# Recognition of a Leptolyngbya boryana protein by a minibinder

Target, the uncharacterized 14.6 kDa protein in the sodA1 3' region of Leptolyngbya boryana: MQTLAQMDILVVDDDPDTRDLLRFMLEDEGAIVTVAPNAKEALSLLERELPKLLVSDVAMPEMDGFELIGRVRELPKGETLPAIALTAYAREEDRQAALRSGFNDYLTKPVDPLELIRLVQQYCLAFPPDA

Starting minibinder, 81 residues: STVRITVRFEGDDPEQLRQAVEWILRIARRLGLDVEVRVEGDTVTIEVRGLSPRQAKAIAAYVRIMARYLGLEVRVEVETD

This is the structural model for those sequences.
Amino acid sequence: MQTLAQMDILVVDDDPDTRDLLRFMLEDEGAIVTVAPNAKEALSLLERELPKLLVSDVAMPEMDGFELIGRVRELPKGETLPAIALTAYAREEDRQAALRSGFNDYLTKPVDPLELIRLVQQYCLAFPPDA
Amino acid sequence: STVRITVRFEGDDPEQLRQAVEWILRIARRLGLDVEVRVEGDTVTIEVRGLSPRQAKAIAAYVRIMARYLGLEVRVEVETD
């Protein structure tokens, strides 16, 4: 069943295994997935065209996910882009930090692919694909 | 249905081994794949059959991620059917 059909999703993570896994799981649900190995490449892609959903690791070298989301929120129409953080920390303080930085939600690493799909589906129901 | 993966987890913590098996079984079930699990001492062997090459790449990636998180030793073998 293809619950994410035609949904453009950008996945940002510096771990190639995480990029491979998340791309496959989301594409298996029908999504159109673009991957970026770092925040700089992610910003280059985002400045050209916004996806329907951003999924980004927080802990990345050089520019981390908090700085990335801050830059995204300054882009035209970027202030409303749904964004999910991937974080190693599950404490309430970490959740609040992700939300204050501009993310809409978060998942703890290692990412459970089924929990990821469920959460992504929730955001995609709020932003159905264009006709 | 051209590929099978054999995954061998080894570790001294039975709860971490059980967790790894549970996570792989959940993903394999979601994908409709045939799975066989064998437990021999501190080694758990999981064989997944009927995978496309794309599915095999994704399962291998998930296995490596989980082994790193759980502190398990892992070997992954991929064979054509």

The target site combined a hydrophobic surface (L21, F24, M25, P110, P113, L114, I117) with an acidic border (D15, D17, E27, E29, D112). Helix 2 of the binder ran from target F24 toward D17 and P110, while helix 1 lay against target P113 and L114. Arginines on both helices formed salt bridges with the border.

All structures and effects on binding described here, however credible, were computed rather than measured. Each design was made from the best so far, the incumbent, and compared with it.

## Helix 2 and the hydrophobic surface

The first design, A61M with Y62L, was predicted to be strongly deleterious. Binder A61 had rested on target D17, whereas methionine reached D20, L21 and F24. Leucine at 62 kept the tyrosine's contact with target P113 but lost L21, and the binder's salt bridges to target E27 and E29 gave way as one to D28 appeared. Shifting bulk from 62 to 61 may have reseated the helix, though neither change could be blamed alone.

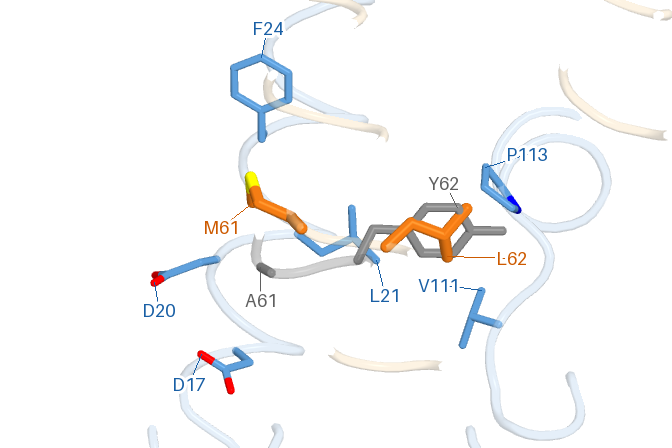
A61M and Y62L near target D17, L21, F24 and P113, with old side chains gray, new ones orange and target residues blue. Dashes in these pictures mark polar contacts in a single prediction; the description keeps to bonds found in a majority of the models.

M66I with L70F was predicted to be beneficial, and this design became the incumbent. Unlike methionine, the branched isoleucine packed steadily against target P110, and binder Y62 gained a hydrogen bond to the backbone of target V111. Neither residue at 70 engaged the target, so the nonpolar fit of I66 against the proline ring was the likelier cause.

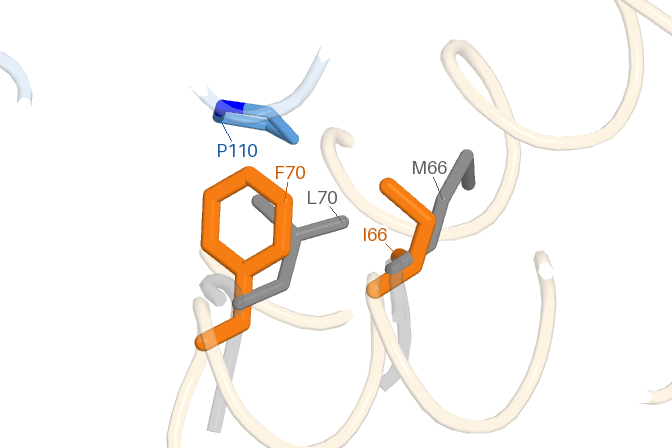
M66I and L70F beside target P110.

## The proline loop and the binder's periphery

For Q16R, F70L and T80E together, the predicted effect was neutral. None of these positions held a steady target contact before or after. Binder R26 gained target L114, while binder I27, Y62 and I66 lost their respective links to target M25, V111 and P110, at no evident net cost.

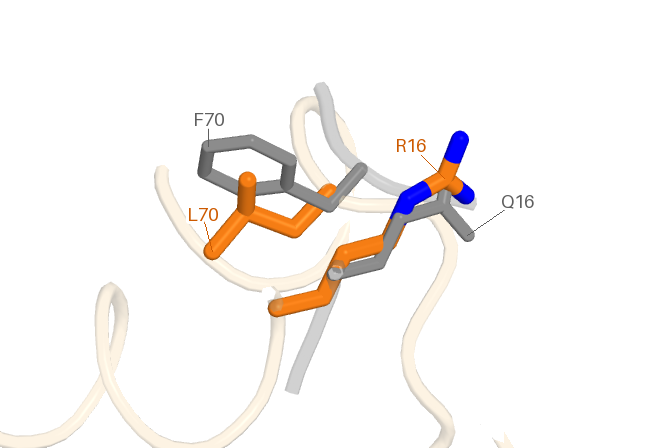
Q16R and F70L, with no target residue close enough to draw.

Pairing W23F with F70L was also predicted to be neutral. In the incumbent, binder W23 spanned P110 and D112 of the target loop; the smaller phenylalanine covered only P110. An aromatic ring against the proline seemed sufficient.

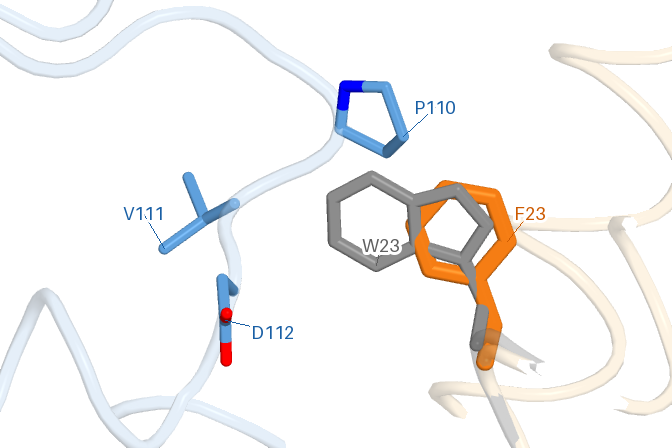
W23F beside target P110, V111 and D112.

Q19A with F70L gave a neutral prediction, and the incumbent stood. Neither position had a lasting target contact in either form. The repeated tolerance of L70 again suggested that I66 had supplied the earlier gain.

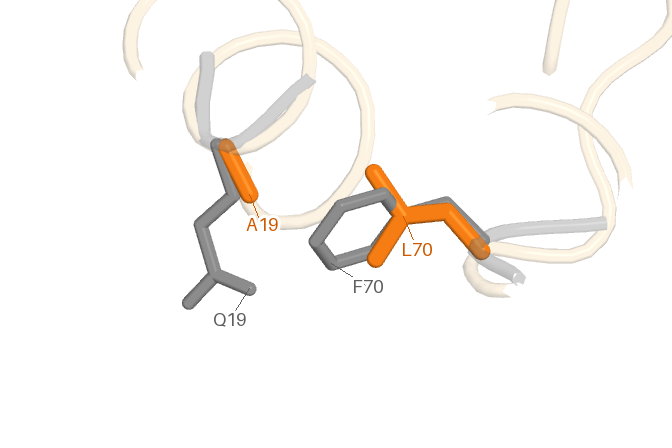
Q19A and F70L, with no target residue in range.

E10T alone was predicted to be slightly beneficial and was carried forward. The change removed a negative charge from strand 1 and introduced a residue that generally suits β-strands. Neither side chain met the target, so contacts did not explain the gain.

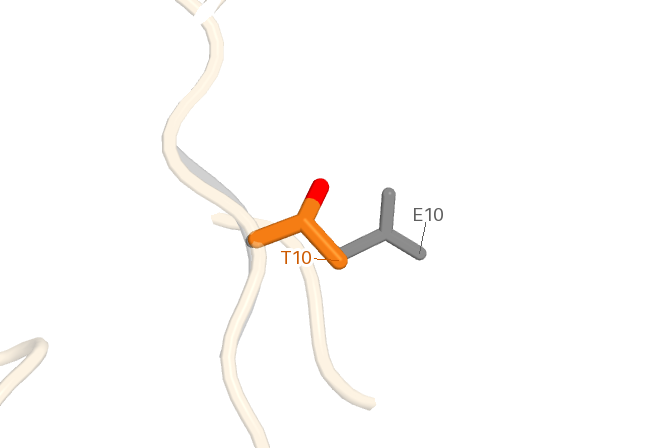
E10T, with no target residue near enough to show.

The combination of T10E, I59F and F70L was predicted to be strongly deleterious. None of the three contacted the target, yet binder W23 lost target D112 and binder Y62 lost its hydrogen bond to target V111. Since T10E and F70L merely restored starting residues, suspicion fell on I59F, whose ring may have disturbed the packing of helix 2 within the binder.

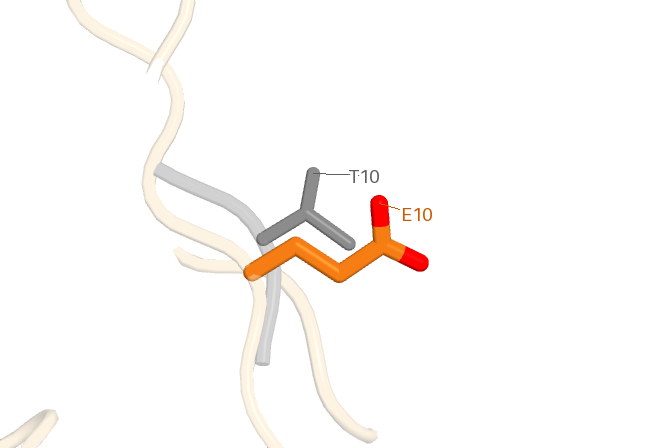
T10E, without any target residue close enough to appear.

## Around target F24 and M25

R30Y with Y62W was predicted to be neutral and was not retained. At binder position 30, a salt bridge to target E29 gave way to hydrogen bonds with D28 and E29 and packing against M25, L114 and I117. Binder W62 kept target L21 and P113 and leaned on V111 but, lacking the tyrosine hydroxyl, lost the backbone hydrogen bond. A gain at one position may have offset a loss at the other.

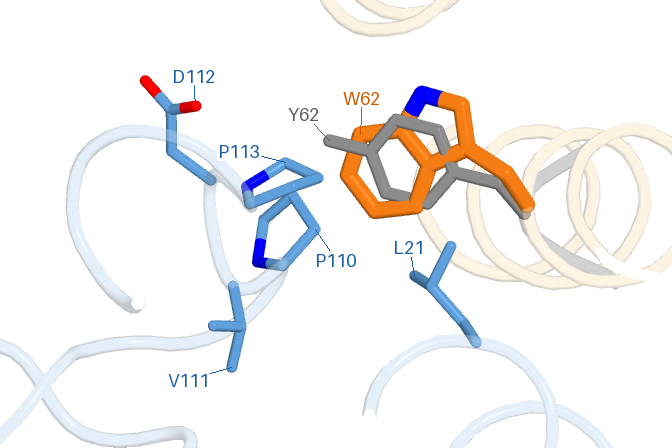
Y62W among target L21, V111 and P113.

A design carrying T10E, Q55A and F70L likewise came out neutral in prediction. Alanine at binder position 55 still touched target F24, suggesting that the glutamine amide was dispensable. The W23 and Y62 contacts lost in the I59F design disappeared here too, so neither those losses nor the two reversions readily accounted for that larger setback.

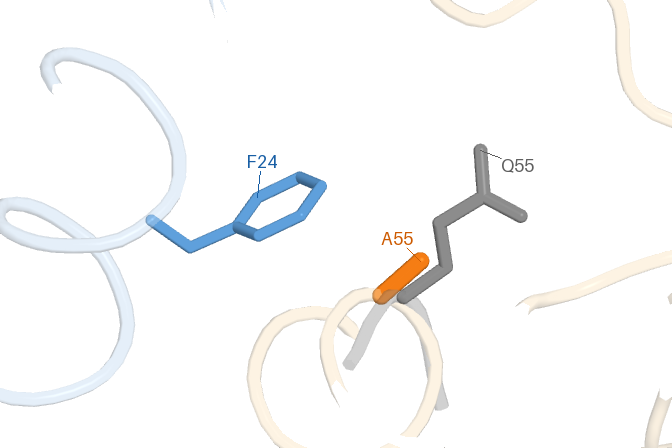
Q55A next to target F24.

With T10E, L31Y and F70L, the predicted effect was deleterious. Binder L31 had contacted only target F24, while tyrosine extended to M25 and D28. Meanwhile binder Y62 and I66 lost their hold on target V111 and P110. Those losses had been tolerated before, so the larger, more polar side chain at 31 may itself have fitted poorly.

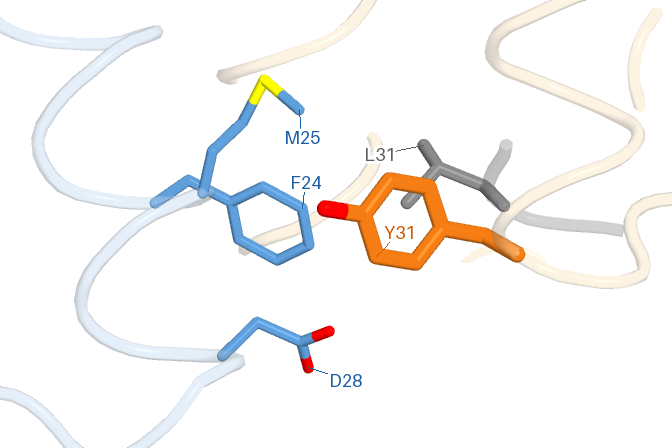
L31Y facing target F24, M25 and D28.

## Along helix 1

T10E, Q19Y and F70L together were predicted to be deleterious. No changed position made a steady target contact before or after, leaving the result unexplained by the interface. Because alanine at 19 and both reversions had been tolerated, the bulky tyrosine was the likeliest cause.

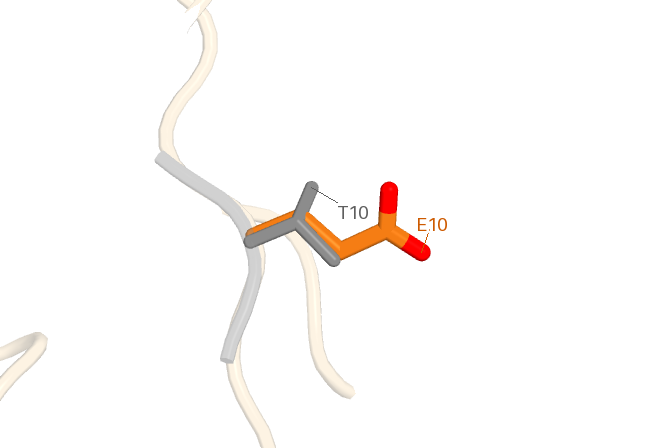
T10E, with no target residue within drawing distance.

The design combining I27L, R30Y, R75E and V76I was predicted to be beneficial and became the incumbent. Binder Y30 replaced the salt bridge to target E29 with a hydrogen bond and laid its ring against P113, L114 and I117. Binder L27 kept target P113 but released M25, and binder Y62 lost target P113. Positions 75 and 76, on strand 4, stayed out of contact.

Tyrosine plausibly suited this boundary between nonpolar and acidic surface. However, R30Y had been neutral alongside Y62W and was never tested alone, so the benefit belonged to the four changes as a group.

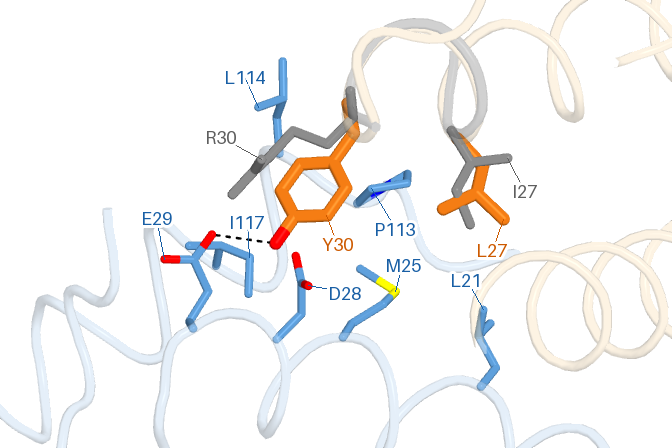
R30Y and I27L near target M25, E29, P113, L114 and I117.

Introducing R26M and Y30K was predicted to be neutral. Methionine at 26 exchanged the salt bridge to target D112 for simple packing. Lysine at 30 restored a salt bridge to target E29 and lay along M25 and L114, giving up P113 and I117. Like tyrosine, it offered a nonpolar body with a polar tip, which may explain the tolerance.

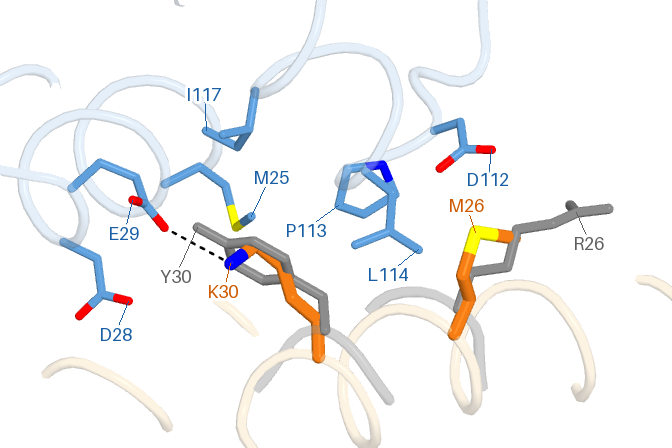
Y30K and R26M near target M25, E29, D112 and L114.

W23Y on its own had a neutral predicted effect, and tryptophan stayed. Tyrosine retained target P110 and lost D112, just as phenylalanine had. Nearby, binder R26 added packing against target D112 and L114, perhaps compensating for the smaller ring.

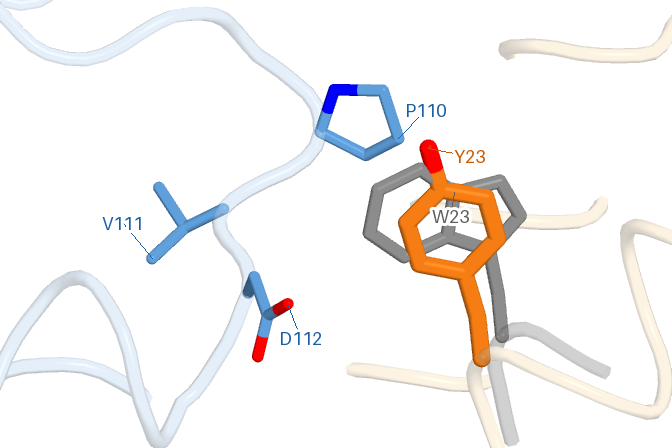
W23Y beside target P110, V111 and D112.

## The interface as a whole

The best design carried E10T, I27L, R30Y, M66I, L70F, R75E and V76I. Together these changes were predicted to be strongly beneficial relative to the start, and the interface was modelled with confidence.

Final sequence: STVRITVRFTGDDPEQLRQAVEWILRLARYLGLDVEVRVEGDTVTIEVRGLSPRQAKAIAAYVRIIARYFGLEVEIEVETD

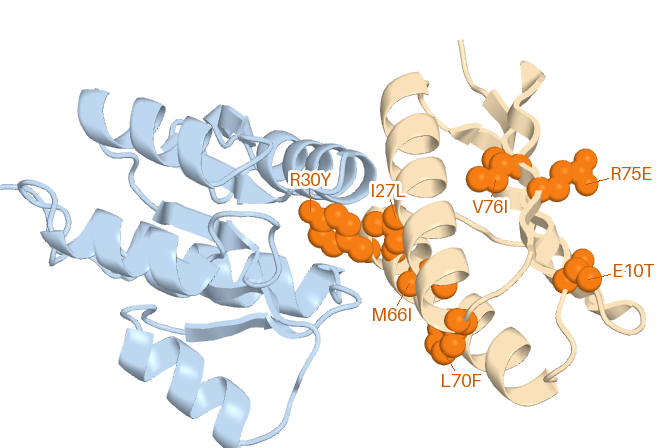
The final complex, with the target pale blue, the binder pale orange and side chains that differ from the start as orange spheres.

The predictions favored a nonpolar face on two helices, edged by binder R26, R54, R64 and R68 to meet target D112, E27, D17 and D15. On helix 1, they accepted any aromatic tried at 23 against target P110, and favored aliphatic residues at 27 and 31 against target P113 and F24. Position 30 suited a side chain able to cover target L114 while offering a polar tip to E29.

On helix 2, they favored small residues at 58 and 61, tyrosine at 62 to reach target L21 and the V111 backbone, isoleucine at 65 against target D17 and T18, and I66 and Y69 against target P110. They disfavored A61M with Y62L and, judging from combined changes, aromatic bulk at binder positions 19, 31 and 59, even where the larger side chain touched more of the target.